# Shaping a helical minibinder against RsbW

A methionine, long, flexible and tipped with a thioether, lies among the charged and nonpolar side chains of the site studied here. It belongs to the target, the serine/threonine-protein kinase RsbW from Microbacterium. All structures and binding outcomes below come from computation, and none from experiment.

Target sequence: MNTPSQPSPAEHVAAIRCPPDSVEDAHNFVEAVWEEHPDVVATDRMAMELVLSELVSNIIQNNPKRDVLCDVVVTVDNLELRLRTSDTGIAMIAKAGAGVMPEDTAESGRGLALIEMVTRSMDYRREQDRNVWLAVIDRSS

Starting binder, a 64-residue minibinder: QDKDDFRRRIEELIAELRILLRKLIKIKSNGEMTEEQREEARELREEAAEVLEELREMEEEERR

Modelled complex:
């Protein structure tokens, strides 16, 4: 007897221009994702929404004098939620010329620490001219 | 009645978290933030993360 394989994770994609409308647009996009996945419980939705808010806010605050394009991919799986962002902003590590972390360091560090509290993992890499973040959230159910 | 109080508390935390997220979205949607708005956003983020952590702990306790 053949057991059905697990369905493929559903991927949802948006492109968002930062600033300043990008945070609200990102949340509108994620709300549409939830309409297609009614089984994702409220606490997991809110964890994703918090992470998205922090990532997009960091992108905007780190790039106050330039337009940034941010591609957002949300993946919904039975066991986890994934959020991948790819933005054209300045590099997180290469910010500086003076060795200073983004926006006086403390603000970005506290935002990332909060994200790490609510995610299983958070990974960063710089690919060509884009910052790529991957956040993974365990689903409660 | 402990079950009713437990579920009521969960619903209160969900409502609180939704309010915090709406405030964050509004602050972050208006372009450059003032110093006061940056501090408010920081406080809202920290409070939201604390509320979410409490929710997760309560949901784990309910499953026991």
């Amino acid at each position: 007897m053949n057991t059905p394989s697990q369905p493929s994770p559903a991927e949802h994609v948006a492109a968002i221009r930062c600033p300043p409308d990008s945070v609200e647009d990102a949340h509108n996009f994620v709300e549409a994702v939830w309409e297609e996945h009614p089984d994702v419980v409220a606490t997991d939705r809110m964890a994703m929404e918090l992470v998205l808010s922090e990532l997009v806010s960091n992108i905007i605050q780190n790039n106050p004098k330039r337009d940034v394009l941010c591609d957002v991919v949300v993946t919904v799986d039975n066991l986890e939620l994934r959020l991948r962002t790819s933005d054209t902003g300045i590099a997180m590590i290469a910010k500086a010329g003076a060795g200073v972390m983004p926006e006086d360091t403390a603000e970005s560090g506290r935002g990332l620490a909060l994200i790490e509290m609510v995610t299983r993992s958070m990974d960063y890499r710089r690919e060509q001219d884009r910052n790529v973040w991957l956040a993974v959230i365990d689903r409660s159910s | 009645q402990d079950k009713d109080d437990f579920r009521r508390r969960i619903e209160e935390l969900i409502a609180e978290l939704r309010i915090l997220l709406r405030k964050l979205i509004k602050i972050k949607s208006n372009g450059e933030m003032t110093e006061e708005q940056r501090e408010e956003a920081r406080e809202l983020r920290e409070e939201a993360a604390e509320v979410l952590e409490e929710l997760r702990e309560m949901e784990e306790e309910e499953r026991r």

The starting binder cannot be placed reliably on the target. Each variant is made from, and compared with, the best design so far, called the parent. Mutations always refer to binder residues.

## 1. Arg42Asn

Computationally, the binder carrying Arg42Asn binds more favorably than its parent. The complex now has a credible pose, with this second-helix asparagine resting against target Arg110. Removing a positive charge beside that arginine may relieve repulsion. The mutation is carried forward.

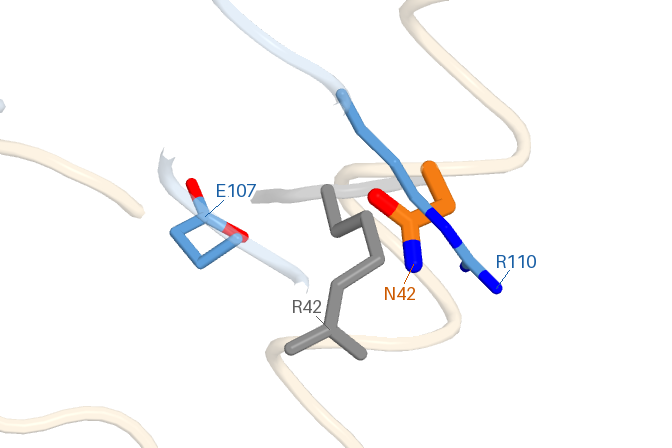
Arg42Asn with target Glu107 and Arg110; in the close-ups, the old side chain is gray, the new one orange and the target's residues blue. These views use one predicted model apiece and draw its polar contacts as dashes; a bond that most other predictions lack is treated as absent in the text.

## 2. Ile14Tyr and Leu55Pro

Set Ile14Tyr with Leu55Pro against the parent, and the predicted advantage lies heavily with the parent. Ile14, on the first helix, had rested on target Ala42, while Leu55, on the second, grazed target Thr43. The variant has no dependable pose. Proline disrupts helices and tyrosine needs extra room, so either could be responsible.

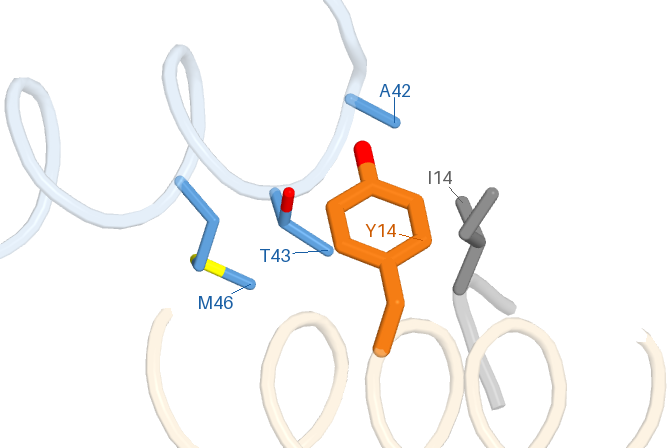
Ile14Tyr with target Ala42, Thr43 and Met46.

## 3. Ala41Ile

Introducing Ala41Ile lowers the predicted affinity. This second-helix alanine makes no lasting contact with the target. Isoleucine just brushes target Glu107, and binder Arg45 gains a hydrogen bond to that residue's backbone. These added contacts do not explain the decline.

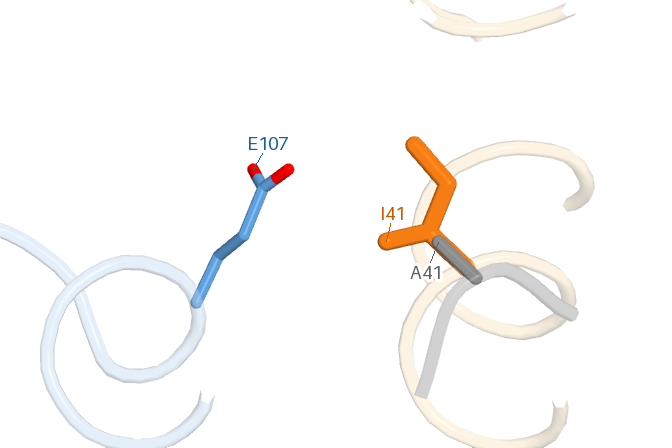
Ala41Ile with target Glu107.

## 4. Leu55Phe and Arg63Glu

With Leu55Phe and Arg63Glu together, predicted affinity worsens. In the parent's second helix, Leu55 grazes target Thr43, and Arg63 grazes target Ser140 and Ser141. The variant cannot be placed reliably, and the effects of added bulk and reversed charge cannot be separated.

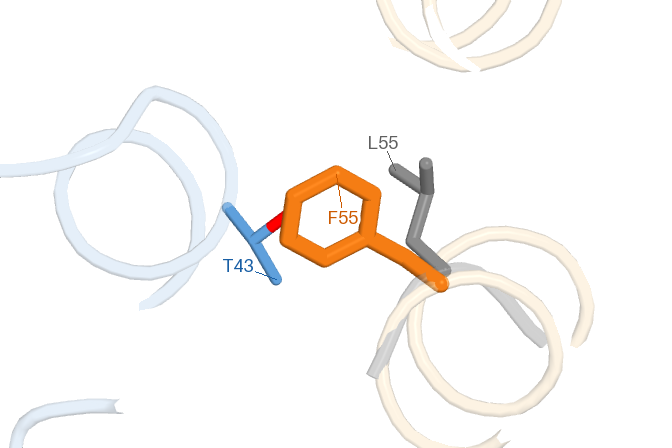
Leu55Phe with target Thr43, the variant laid onto the parent's pose.

## 5. Leu17Phe and Ala49Met

Consider Leu17Phe with Ala49Met: the pair greatly helps predicted binding. On the first helix, Leu17 touched target Met46, whereas phenylalanine covers Leu50 as well. On the second, Ala49 touched target Met117, whereas methionine also reaches Leu114 and Val118.

Neighboring contacts shift. Binder Leu52 and Leu55 settle against target Met46 as binder Arg18 leaves it. Leu52 also releases target Val118, and binder Leu21 moves from target Leu50 to His27. Fuller burial of nonpolar surface probably explains the gain, though neither mutation can be credited alone. Both are carried forward.

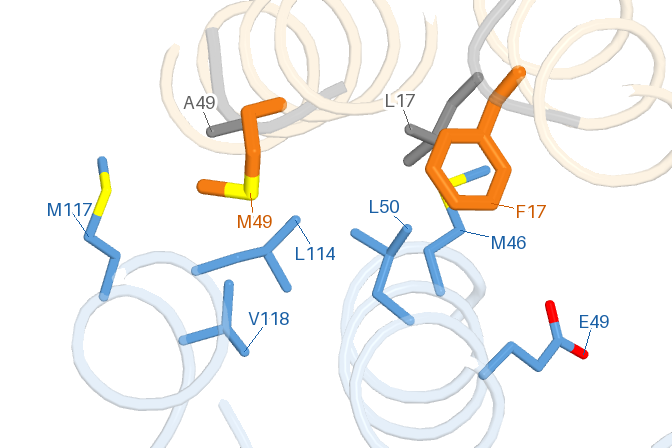
Leu17Phe and Ala49Met with target Met46, Leu50, Leu114, Met117 and Val118.

## 6. Arg45Lys

Arg45Lys is expected to leave binding about as strong as the parent's. From the second helix, arginine forms salt bridges with target Glu54 and Glu107 and lies against Leu114. Lysine retains the Glu54 bridge and the Leu114 contact. Binder Lys28 also loses its bridge to target Glu107, and binder Leu21 and Leu55 leave target His27 and Thr43, respectively. Pairing with Glu107 thus seems dispensable. The parent keeps arginine.

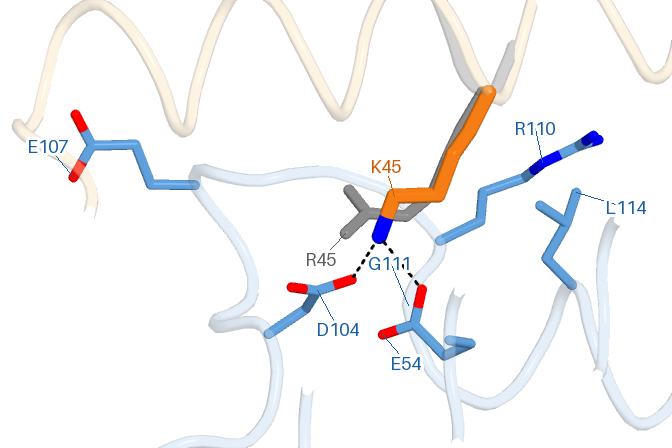
Arg45Lys with target Glu54, Glu107, Arg110 and Leu114.

## 7. Phe17Tyr

In the computed comparison, the Phe17Tyr variant binds less favorably than the parent. Tyrosine preserves the ring's contacts with target Met46 and Leu50 and adds a hydrogen bond to the Met46 backbone. That bond may not repay the cost of stripping water from a hydroxyl in nonpolar surroundings.

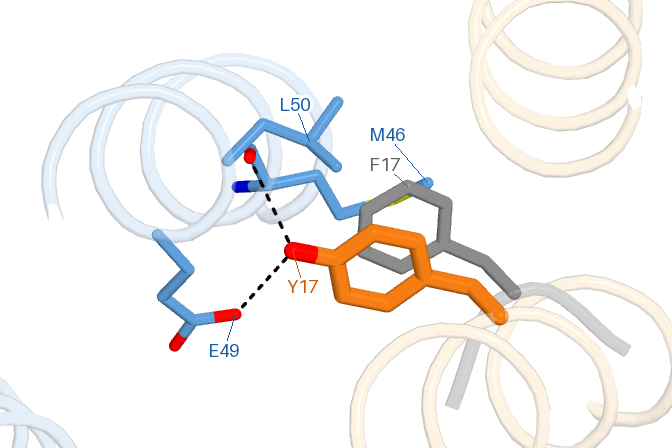
Phe17Tyr with target Met46, Glu49 and Leu50.

## 8. Phe17Ala

Between Phe17Ala and the parent, predicted binding favors the parent by a wide margin. Alanine still touches target Met46 but falls short of Leu50. Binder Leu21 shifts from target His27 toward Met46 and Leu50, while binder Leu55 loses Met46. Together with the tyrosine result, this suggests that position 17 needs both bulk and nonpolar character.

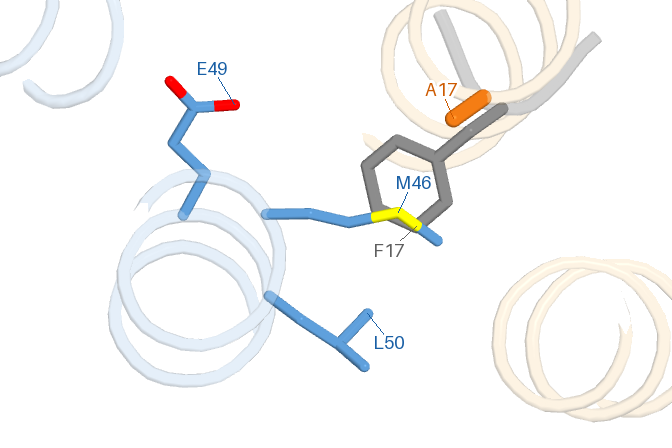
Phe17Ala with target Met46, Glu49 and Leu50.

## 9. Leu52Glu

Introducing Leu52Glu sharply lowers the modelled affinity. The second-helix leucine nestles against target Thr43, Met46 and Ala47, and with glutamate no trustworthy pose remains. Burying a carboxylate against this largely nonpolar patch is probably too costly.

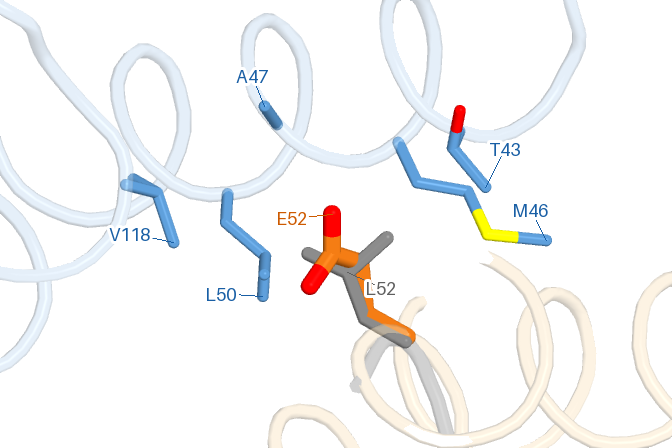
Leu52Glu with target Thr43, Met46 and Ala47.

## 10. Ser29Arg and Leu55Phe

With Ser29Arg and Leu55Phe, computed affinity worsens greatly. On the first helix, serine's hydrogen bond to the backbone of target Glu24 gives way to an arginine salt bridge with the same residue. Phe55 keeps leucine's contacts with target Thr43 and Met46 and adds Ala42.

Elsewhere, binder Ile14 loses target Met46, and binder Lys28 loses its bridge to target Glu107. The larger side chains may disturb the fit, but Leu55Phe has again arrived with a companion, so its own effect is unknown.

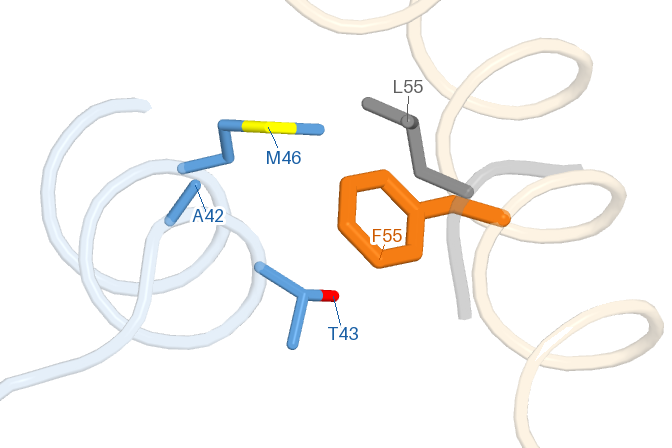
Leu55Phe with target Ala42, Thr43 and Met46.

## 11. Glu59Asp

Take Glu59Asp next: it hurts predicted binding. Late in the second helix, glutamate lies against target Thr43 and hydrogen-bonds to it. Aspartate, one methylene shorter, only skims the threonine, and binder Leu55 loses touch with it too. This looser hold on Thr43 may account for the decline in this parent.

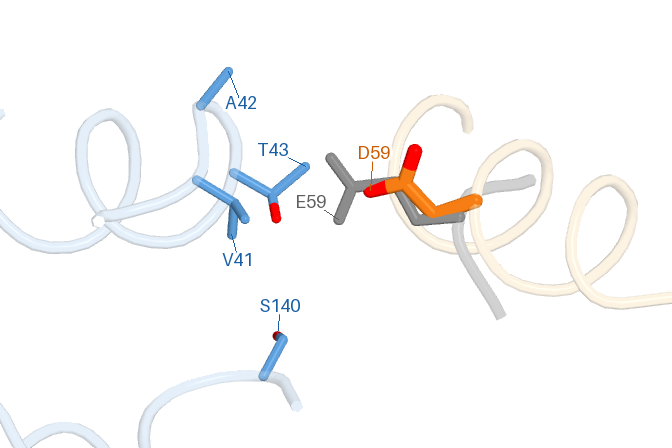
Glu59Asp with target Val41, Ala42, Thr43 and Ser140.

## 12. Leu55His

Leu55His is predicted to make the binder far less potent at binding the target. Leucine spans target Thr43 and Met46, but histidine keeps only Thr43. A polar ring appears to be a poor substitute for an aliphatic side chain next to the methionine.

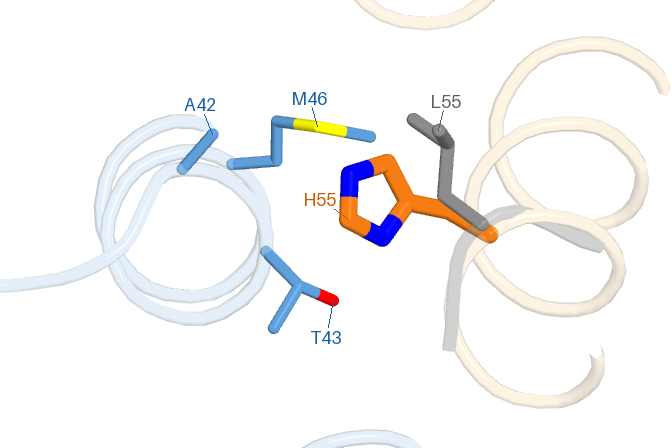
Leu55His with target Ala42, Thr43 and Met46.

## 13. Glu59Lys

Computationally, the binder carrying Glu59Lys compares very unfavorably with the parent. The hydrogen bond to target Thr43 disappears, leaving lysine in glancing contact with target Val41, Thr43, Ser140 and Ser141. Binder Leu55 again leaves Thr43. Aspartate gives up the same interactions at a smaller cost, so the reversed charge may carry a penalty of its own.

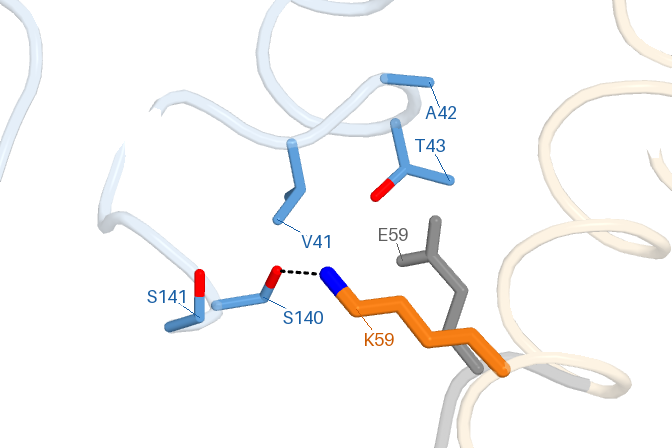
Glu59Lys with target Val41, Thr43, Ser140 and Ser141.

## 14. Lys28Leu

Set Lys28Leu against the parent, and the predicted advantage goes to the variant. This first-helix lysine forms salt bridges with target Glu54 and Glu107, and both touches and hydrogen-bonds to Ser57. Leucine gives up the bridges, fits against target Ser53 and Ser57, and hydrogen-bonds to Ser57 through its backbone.

Salt bridges must compete with water and pin down flexible side chains, so a compact, helix-favoring leucine may be the better bargain here. The mutation is carried forward.

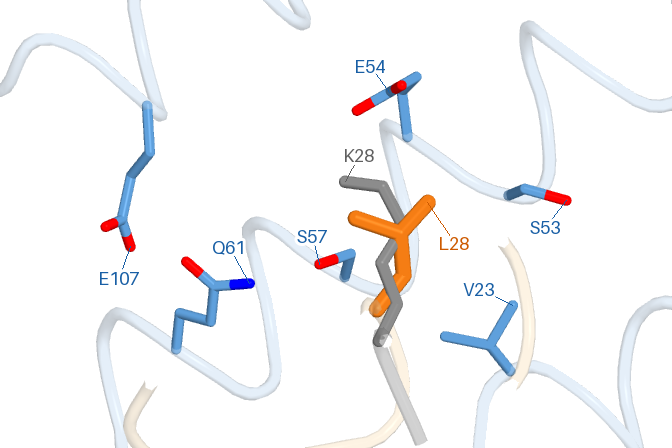
Lys28Leu with target Ser53, Glu54, Ser57 and Glu107.

## 15. Glu32Leu

Introducing Glu32Leu leaves the predicted affinity about where it was. Position 32 lies in the loop between the binder's helices, and neither side chain engages the target steadily, which probably explains the indifference. Binder Leu28 picks up a contact with target Val23, but the parent is retained.

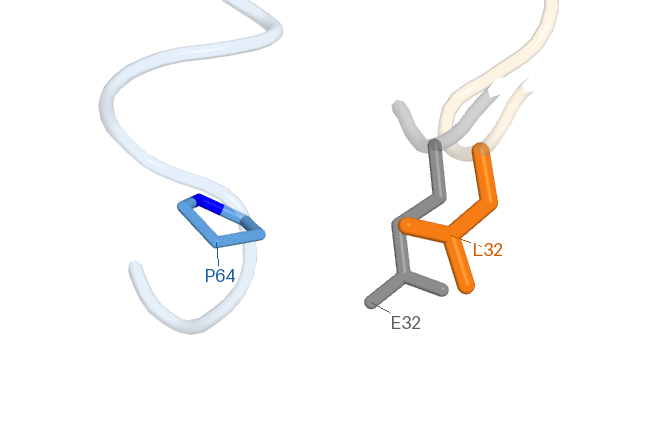
Glu32Leu with target Pro64.

## 16. Leu21Ile

With Leu21Ile, modelled affinity is maintained. This first-helix leucine lies against target His27 and Glu49, and isoleucine adds Leu50. Binder Arg22 gains a salt bridge with target Glu31, and binder Ser29 a hydrogen bond to the backbone of target Glu24. Binder Leu28 gains target Val23 but loses its backbone bond to Ser57. Either aliphatic shape seems to serve, and Leu21 stays.

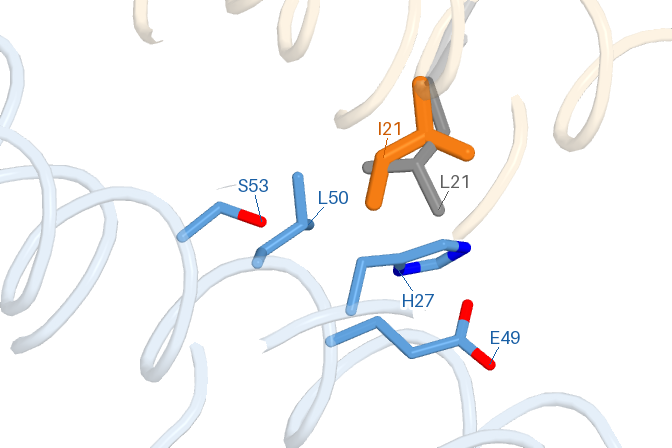
Leu21Ile with target His27, Glu49, Leu50 and Ser53.

## 17. Leu24Tyr

Consider Leu24Tyr: it makes little difference to predicted binding. From the first helix, leucine only skims target Leu50 and Glu54, whereas tyrosine rests on Ser53 and hydrogen-bonds to Glu54. Binder Ser29 gains hydrogen bonds to target Ser22 and the Glu24 backbone, while binder Leu28 again exchanges its backbone bond to target Ser57 for contact with Val23. Gains and costs may cancel, and the parent stands.

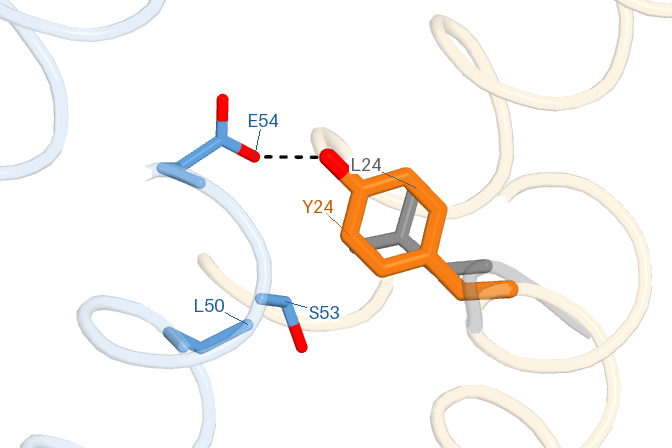
Leu24Tyr with target Leu50, Ser53 and Glu54.

## 18. Glu53Phe

Glu53Phe is expected to leave the binder about equally potent at binding the target. This second-helix glutamate grazes target Met117, and phenylalanine makes fuller contact. Binder Glu46 also forms a salt bridge with target Arg110. The contacts do not show why these additions bring no benefit, and the mutation is not kept.

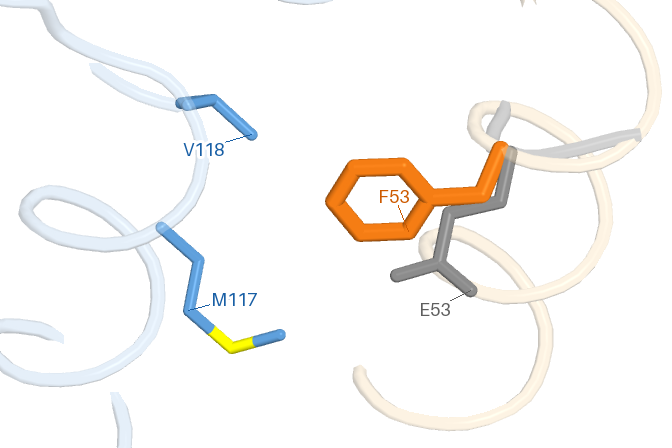
Glu53Phe with target Met117 and Val118.

## 19. Glu59Asp

Computationally, Glu59Asp binds comparably to the present parent, which now carries Leu28. As before, aspartate loses the hydrogen bond to target Thr43 and only skims that residue. This time, however, binder Leu55 does not lose its contact with the threonine. That may explain the milder result, and it suggests that the bond's value depends on the rest of the interface. Glu59 stays.

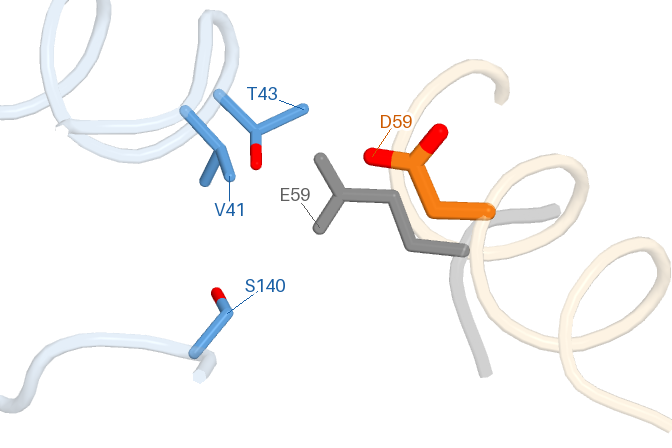
Glu59Asp with target Val41, Thr43 and Ser140.

## The resulting design

The best design is variant 14, which carries Leu17Phe, Lys28Leu, Arg42Asn and Ala49Met. It is predicted to bind far better than the starting binder, and its interface is modelled with confidence.

Final sequence: QDKDDFRRRIEELIAEFRILLRKLIKILSNGEMTEEQREEANELREEAMEVLEELREMEEEERR

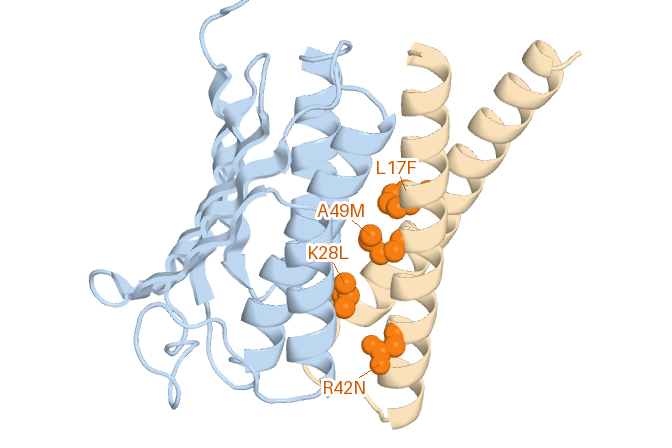
The whole final complex, with the target pale blue, the binder pale orange and the side chains that differ from the start shown as orange spheres.

## What the target wants from a binder

The predictions favor nonpolar cover around target Met46, supplied by binder Ile14, Phe17, Leu52 and Leu55. Position 17 does best with a large, hydroxyl-free ring that also reaches target Leu50, and positions 52 and 55 with leucine. Binder Met49 extends this cover to target Leu114, Met117 and Val118, although its contribution is never tested alone.

Around that core, the predictions favor neutral asparagine at binder position 42 beside target Arg110, and leucine at 28 against target Ser53 and Ser57. Position 45 accepts arginine or lysine facing target Glu54, and position 21 accepts leucine or isoleucine facing target His27. Glutamate is the safest choice at 59, where it reaches target Thr43, though aspartate is tolerated in the final background.

They disfavor shrinking Phe17, bringing polar or charged groups to positions 17, 52 or 55, and placing lysine at 59 or isoleucine at 41. The larger or more hydrophobic side chains tried at 24, 32 and 53 bring no predicted gain, so an extra contact is not in itself a reason to keep a mutation.